The surface this binder covers is a patch of strands flanked by helices and loops, where valine and leucine side chains lie alongside aspartates, glutamines and arginines. It belongs to a bacterial calcium binding protein, possibly as one domain of a longer chain. All structures and binding effects described here are computed, and none has been measured.

Target sequence: MSRSKRATIDALIAEATVDCYNDSECVTGFYTMLEDNLAVPFRTAVLGVDVTVTGVDLGVDDQITAVCTRDRAKQRVPVLDLPLPTPPPDGVQWIDAYRHWLRGM

Starting design, a helical minibinder of 91 residues: MSEEEKKKALEEINKAIVEKYGEAAPIYQEAMKELKAGKSKKEVAKKAYEKMPEEVREELGENPSEKRKKMFQERIIWELEAILWFKLLLQ

Structure prediction before any mutation:
């Protein structure tokens, strides 16, 4: 990863995790950045099935999930496992920051 | 959807699983069989996590905490549920 891209990711992590004291609070911080900044709705394909992503959710298991809809049915898919369309929606830099934070920086 | 169309669509999902998960695909496929047999989600996810190749577990970095290992196992549960949901839509 280039120095410029790494510095950008580090800044995003610092912003998402400001005032966090444990991993659960940090996950909540990343969820908040995604809820505020990820441009929804957008279309993508999960396992070859076309879905519309309408938002993100955070459960008590500290899992950030994308809310995927097809017809009138919904399924949550881990946000780190969500394929992104080309071009990606605005806000995907927060998914990338969350992935890097989880790796332990 | 005809039975032939359903069979072809299910084959495409299975191919997508192999493409997406690579070496981990058999682990996810075994995990789905265990869930269908009635084993608990937590036990299935823990077993799947323990079988993951190092390449897949590199997402957690070196020497991950027990909390981060648990978060990965919860992610596996959600992935399995999503796969089952997409397969059920075709039946």
């Amino acid at each position: 990863m280039s120095r410029s891209k790494r510095a950008t990711i580090d800044a995003l992590i610092a912003e998402a995790t400001v005032d966090c004291y444990n991993d659960s609070e940090c996950v909540t911080g990343f969820y908040t950045m995604l809820e505020d900044n990820l441009a929804v709705p957008f279309r993508t394909a999960v396992l070859g099935v076309d879905v519309t992503v309408t938002g993100v959710d955070l459960g008590v298991d500290d899992q950030i999930t994308a809310v995927c809809t097809r017809d009138r049915a919904k399924q949550r898919v881990p946000v780190l496992d969500l394929p992104l369309p080309t071009p990606p929606p605005d806000g995907v830099q927060w998914i990338d920051a969350y992935r890097h934070w989880l790796r332990g920086m | 959807m005809s039975e032939e169309e359903k069979k072809k669509a299910l084959e495409e999902i299975n191919k997508a699983i192999v493409e997406k998960y690579g070496e981990a695909a058999p682990i996810y496929q075994e995990a789905m069989k265990e869930l269908k047999a009635g084993k608990s989600k937590k036990e299935v996810a823990k077993k799947a996590y323990e079988k993951m190749p190092e390449e897949v577990r590199e997402e957690l970095g070196e020497n991950p905490s027990e909390k981060r290992k648990k978060m990965f196992q919860e992610r596996i549960i959600w992935e399995l549920e999503a796969i089952l949901w997409f397969k059920l839509l075709l039946q």

Each mutant is made from, and compared with, the best design so far, called the reference.

For E79L, the model expects binding to rise sharply. In helix 5, the binder's Glu79 lies against the target's Pro78 and Asp81, putting negative charge beside negative charge. Leucine keeps both contacts and presumably relieves the repulsion. The binder's Lys20 also settles against target Asp81, and its Phe86 against target Val77. This mutant becomes the reference.

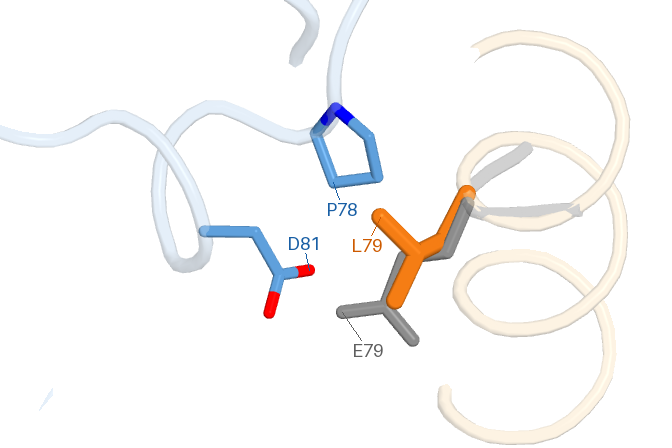
E79L beside target Pro78 and Asp81, with the old side chain gray, the new one orange and target residues blue. Dashes in these pictures mark polar contacts in a single prediction; the text follows the consensus of the predictions, so the two can differ.

The E58D mutant is predicted to bind about as well as the reference. This helix 4 position only grazes the target's Arg103 with either acid, so shortening the side chain probably has little to disturb. Glu58 stays.

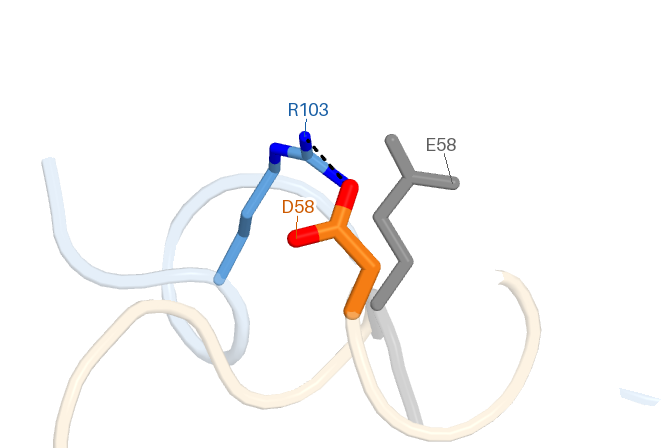
E58D near the target's Arg103.

Bearing A82I, the binder is expected to hold the target far less strongly. Ala82 in helix 5 rests on target Gln75, and isoleucine reaches Val77 as well. Helix 1 loses contacts, however: its Ile17 leaves target Leu47, and its Lys20 packing and Tyr21 hydrogen bond with target Asp81 both disappear. The added bulk may wedge the partners apart, and the replacement is dropped.

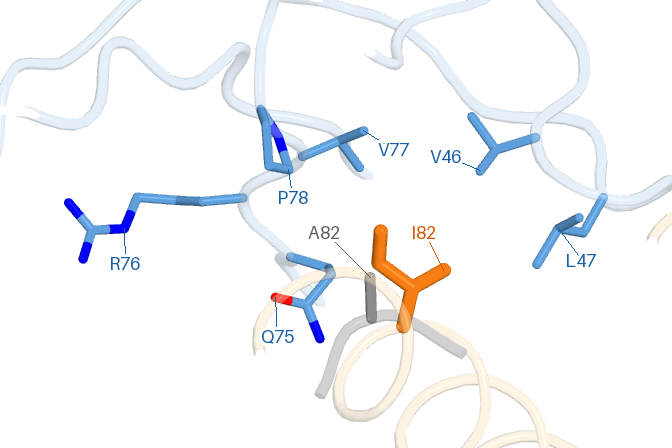
A82I among the target's Leu47, Gln75 and Val77.

According to the structural model, G61D decreases binding. The binder's Gly61 sits in a loop at the fringe of target Arg103, and aspartate merely brushes Leu102 through Gly104. The backbone hydrogen bond from binder Glu59 to Arg103 gives way to one from Glu58, and binder Arg75 comes off target Gln63. Glycine allows backbone angles that this loop may need, and it is retained.

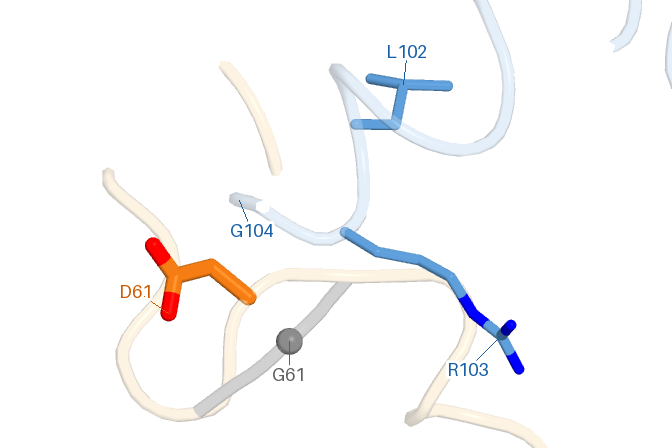
G61D next to target Leu102, Arg103 and Gly104.

For R75F, we'd expect binding to be much weaker than the reference's. Arg75 of helix 5 lies along the target's Gln63, Pro78 and Leu80 and ends in a salt bridge to Asp81. With phenylalanine, the model cannot place the binder reliably, so there are no new contacts to read. A rigid, uncharged ring is plausibly a poor stand-in, and the reference stands.

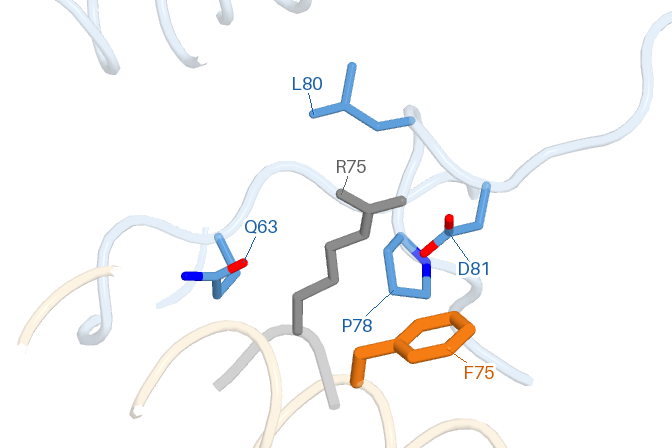
R75F with target Gln63, Pro78, Leu80 and Asp81.

Following R75A, the modelled complex is less stable. Alanine touches only the target's Pro78 and cannot form the salt bridge. Binder Lys20 stops packing against target Asp81, and binder Tyr21 and Glu59 lose their hydrogen bonds to the target. A new contact between binder Met71 and target Leu102 apparently does not compensate, so arginine remains.

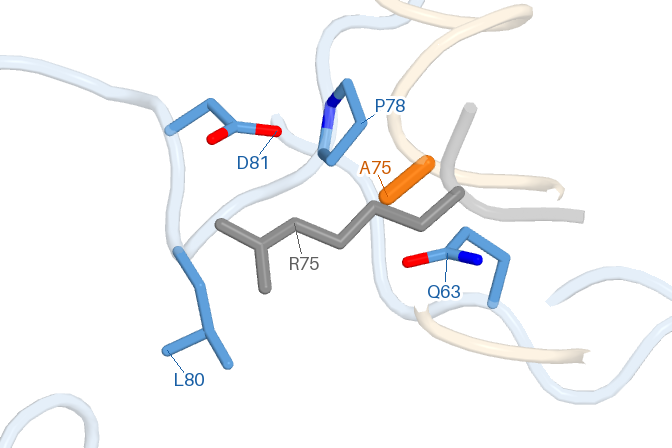
R75A facing target Pro78 and Asp81.

For Y21K, the model expects binding to fall. In helix 1, tyrosine's hydrogen bond to target Asp81 becomes a lysine salt bridge, which sounds attractive. Yet the binder's Ala16 and Ile17 lift off target Leu47, and its Lys20 loses packing with Asp81. The ring may help seat the whole helix, and Tyr21 is kept.

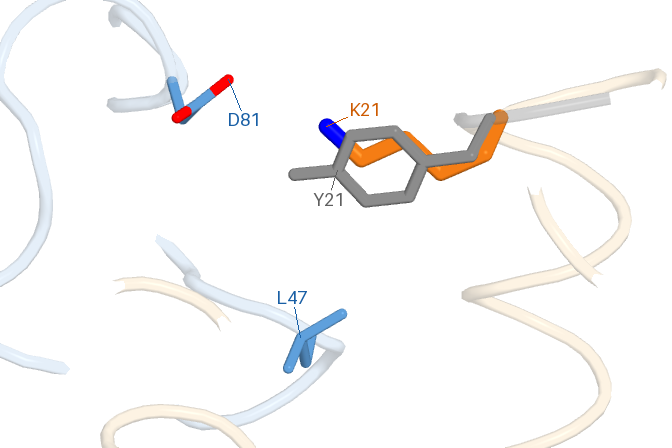
Y21K with the target's Leu47 and Asp81.

The R75L mutant is predicted to bind far worse. Leucine offers hydrocarbon like arginine's stem but no charge for target Asp81. No dependable arrangement of the complex emerges, so blaming the missing salt bridge is only an inference. The reference is unchanged.

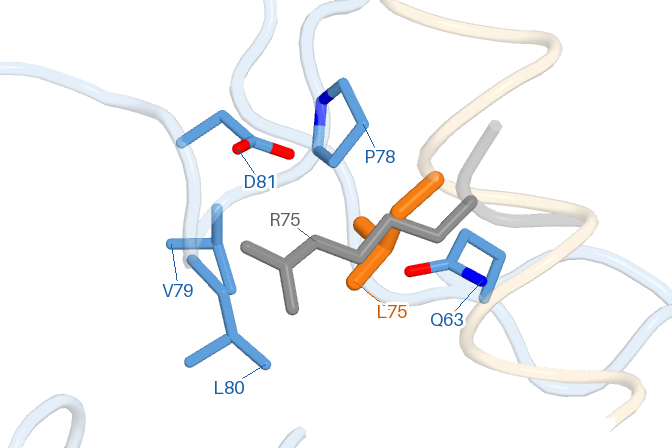
R75L, overlaid on the reference's pose, near target Pro78, Leu80 and Asp81.

Bearing I13L, the binder is computed to bind more strongly. Isoleucine at this helix 1 position touches target Val49, whereas leucine meets Leu47. Binder Lys20 also shifts its packing from target Asp81 to Leu47, while binder Phe86 leaves target Val77. Moving the side chain's branch outward seems to gather the helix around Leu47. I13L joins E79L in the reference.

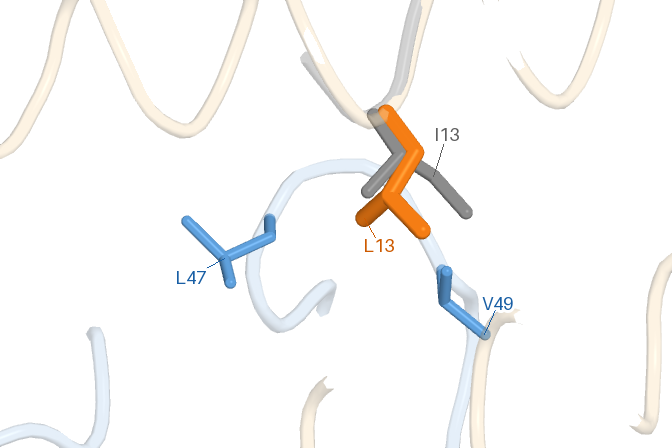
I13L beside target Leu47 and Val49.

According to the structural model, F86L increases binding. Phe86 in helix 5 covers the target's Val46, Val49 and Val51, and leucine trades Val51 for Leu47. The binder's neighboring Trp85 picks up target Val51 and Arg70, although binder Lys67, Leu79 and Ala82 each lose some packing. The smaller side chain may let this end of the helix fit more closely. F86L is carried forward too.

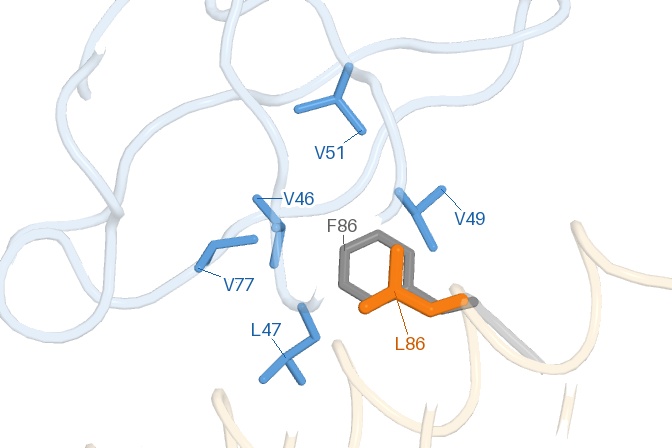
F86L among target Val46, Leu47, Val49 and Val51.

For W85A, we'd expect weaker binding than the reference's. This helix 5 tryptophan spreads across the target's Val51, Cys68, Arg70, Ala73, Lys74 and Gln75, while alanine reaches only Gln75. Binder Ala82 regains Gln75, but binder Leu89 loses Arg70. The loss of the broad ring's buried surface is the likely cause, and Trp85 stays.

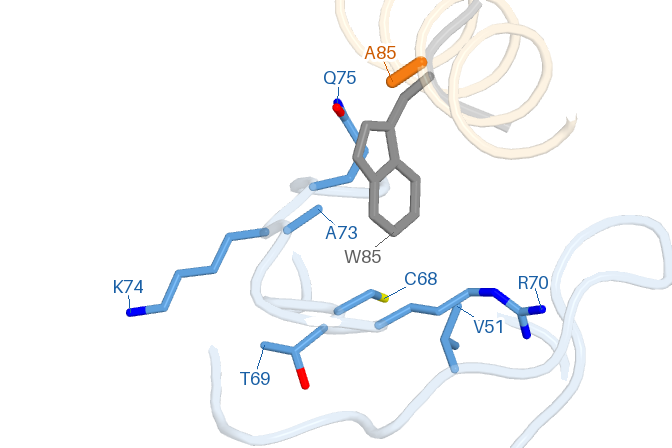
W85A against target Val51, Cys68, Arg70 and Gln75.

Following W78Y, the predicted complex is about equally stable. Either ring at this helix 5 position lies on the target's Gln63, Thr65, Arg76 and Pro78. Tryptophan's hydrogen bond to target Asp61 is exchanged for one from tyrosine to the backbone of target Val60, suggesting that both aromatics can do the job. The reference keeps Trp78.

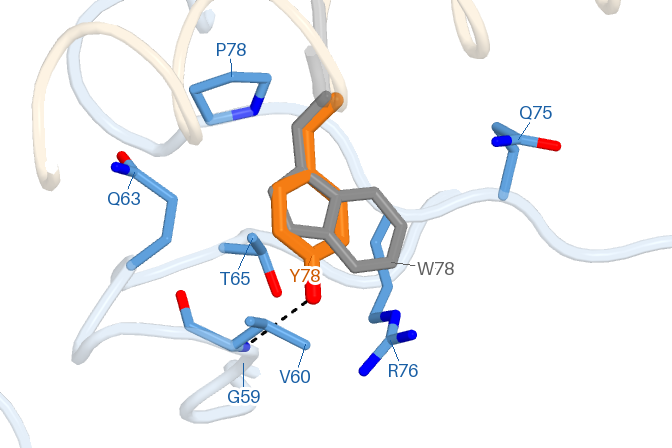
W78Y with target Val60, Gln63, Thr65, Arg76 and Pro78.

For A16I, the model expects binding to drop. Both side chains reach from helix 1 to target Leu47, but with isoleucine the binder's Tyr21 loses its hydrogen bond to target Asp81. Although binder Arg68 gains packing with target Asp23, the larger residue may nudge helix 1 out of position. Ala16 is retained.

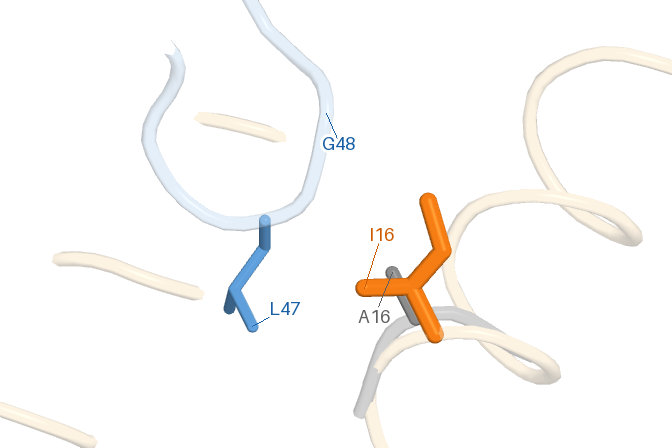
A16I beside target Leu47 and Gly48.

The Y21N mutant binds far worse in the prediction. Asparagine is probably too short to inherit tyrosine's hydrogen bond to target Asp81, and it makes no lasting contact with the target. Binder Arg68 also moves its packing from target Leu102 to Asp23. Lysine at least reaches Asp81, which may explain its milder penalty. Tyrosine stays.

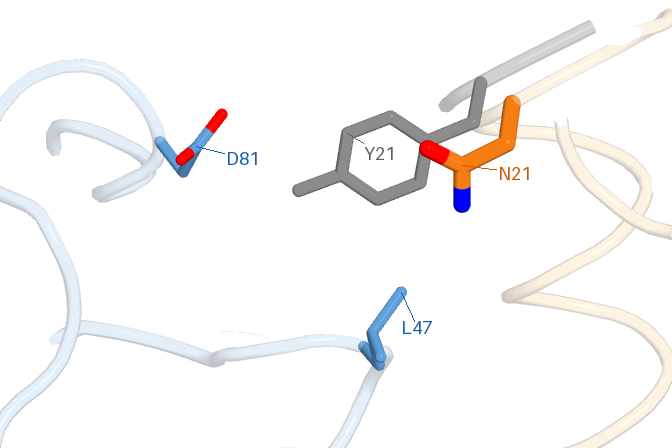
Y21N near the target's Leu47 and Asp81.

Bearing R75I, the binder is expected to bind much less strongly. Isoleucine keeps target Pro78 but gives up Leu80 and the Asp81 salt bridge, while binder Ala82 gains target Val77. Alanine also lacks the charge yet costs less, so bulky hydrophobic residues may add a problem of fit. The replacement is discarded.

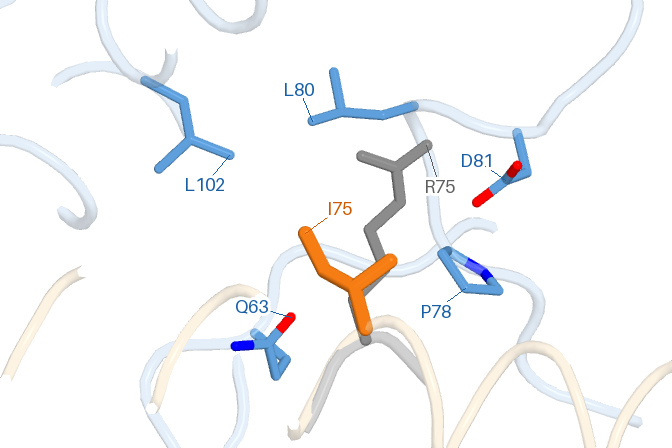
R75I with target Gln63, Pro78, Leu80 and Asp81.

According to the structural model, A82T leaves binding essentially unaffected. In the current reference, Ala82 only skims the target's Gln75, Arg76 and Val77. Threonine meets Val77 and hydrogen-bonds to the Arg76 backbone, perhaps just repaying the cost of taking its hydroxyl out of water. Alanine remains in place.

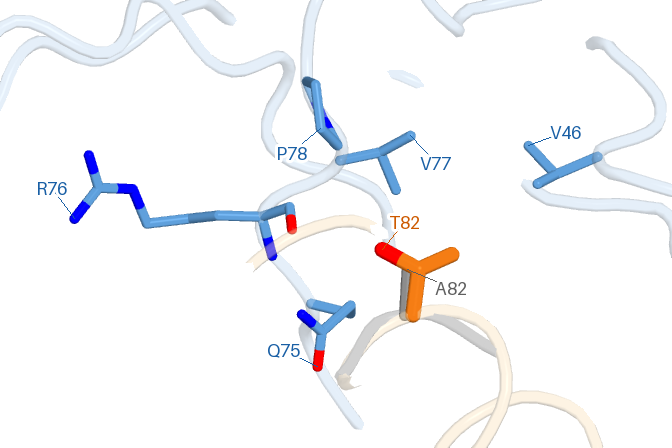
A82T along target Gln75, Arg76 and Val77.

For R68M, we'd expect binding to be weaker than the reference's. Arg68 in helix 5 forms a salt bridge with target Asp23 and both touches and hydrogen-bonds to Trp101 and Leu102, the bonds going to their backbone. Methionine preserves that packing and adds target Met105, but loses the polar interactions, which likely matter more. Arg68 is kept.

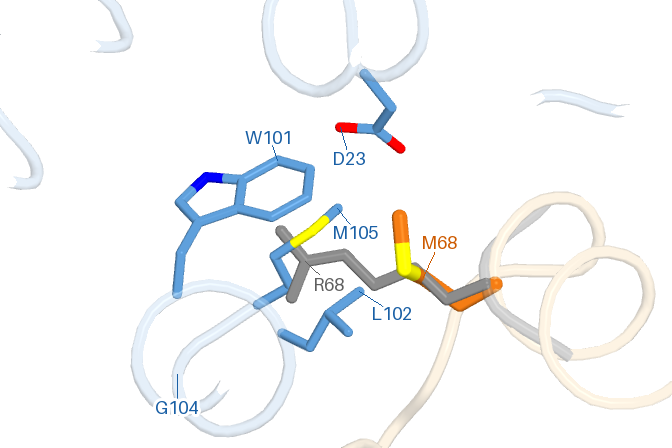
R68M among target Asp23, Trp101, Leu102 and Met105.

The best design of the series carries I13L/E79L/F86L and is predicted to bind far better than the starting design, with a confidently modelled interface.

Its sequence: MSEEEKKKALEELNKAIVEKYGEAAPIYQEAMKELKAGKSKKEVAKKAYEKMPEEVREELGENPSEKRKKMFQERIIWLLEAILWLKLLLQ

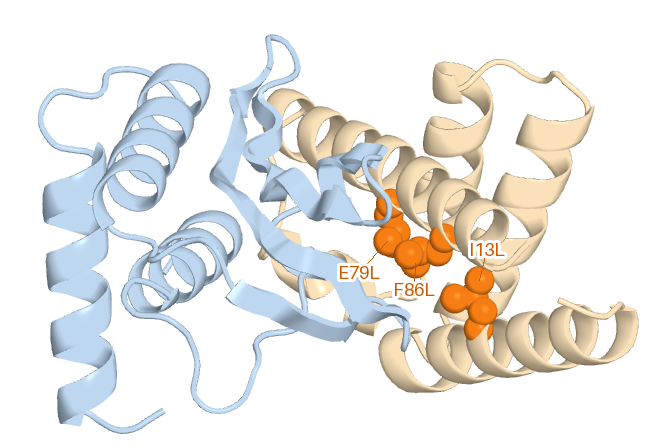
The whole final complex, with the target pale blue, the binder pale orange and the I13L/E79L/F86L side chains as orange spheres.

The predictions favor a binder that lays helix 5 across the target and supports it with helix 1. Around target Asp81, they favor the binder's Arg75 for a salt bridge, Tyr21 for a hydrogen bond, and leucine rather than an acid at position 79. Around target Leu47, they favor leucines at binder positions 13 and 86 and a small alanine at 16. Elsewhere on the binder, position 85 benefits from tryptophan's broad ring, position 78 accepts tryptophan or tyrosine, and position 68 prefers arginine, which pairs with target Asp23. Binder position 58 takes either acid, and 82 takes alanine or threonine. The predictions argue against isoleucine at 16 or 82, aspartate in place of the loop's Gly61, lysine or asparagine at 21, and nonpolar side chains in place of Arg68 or Arg75.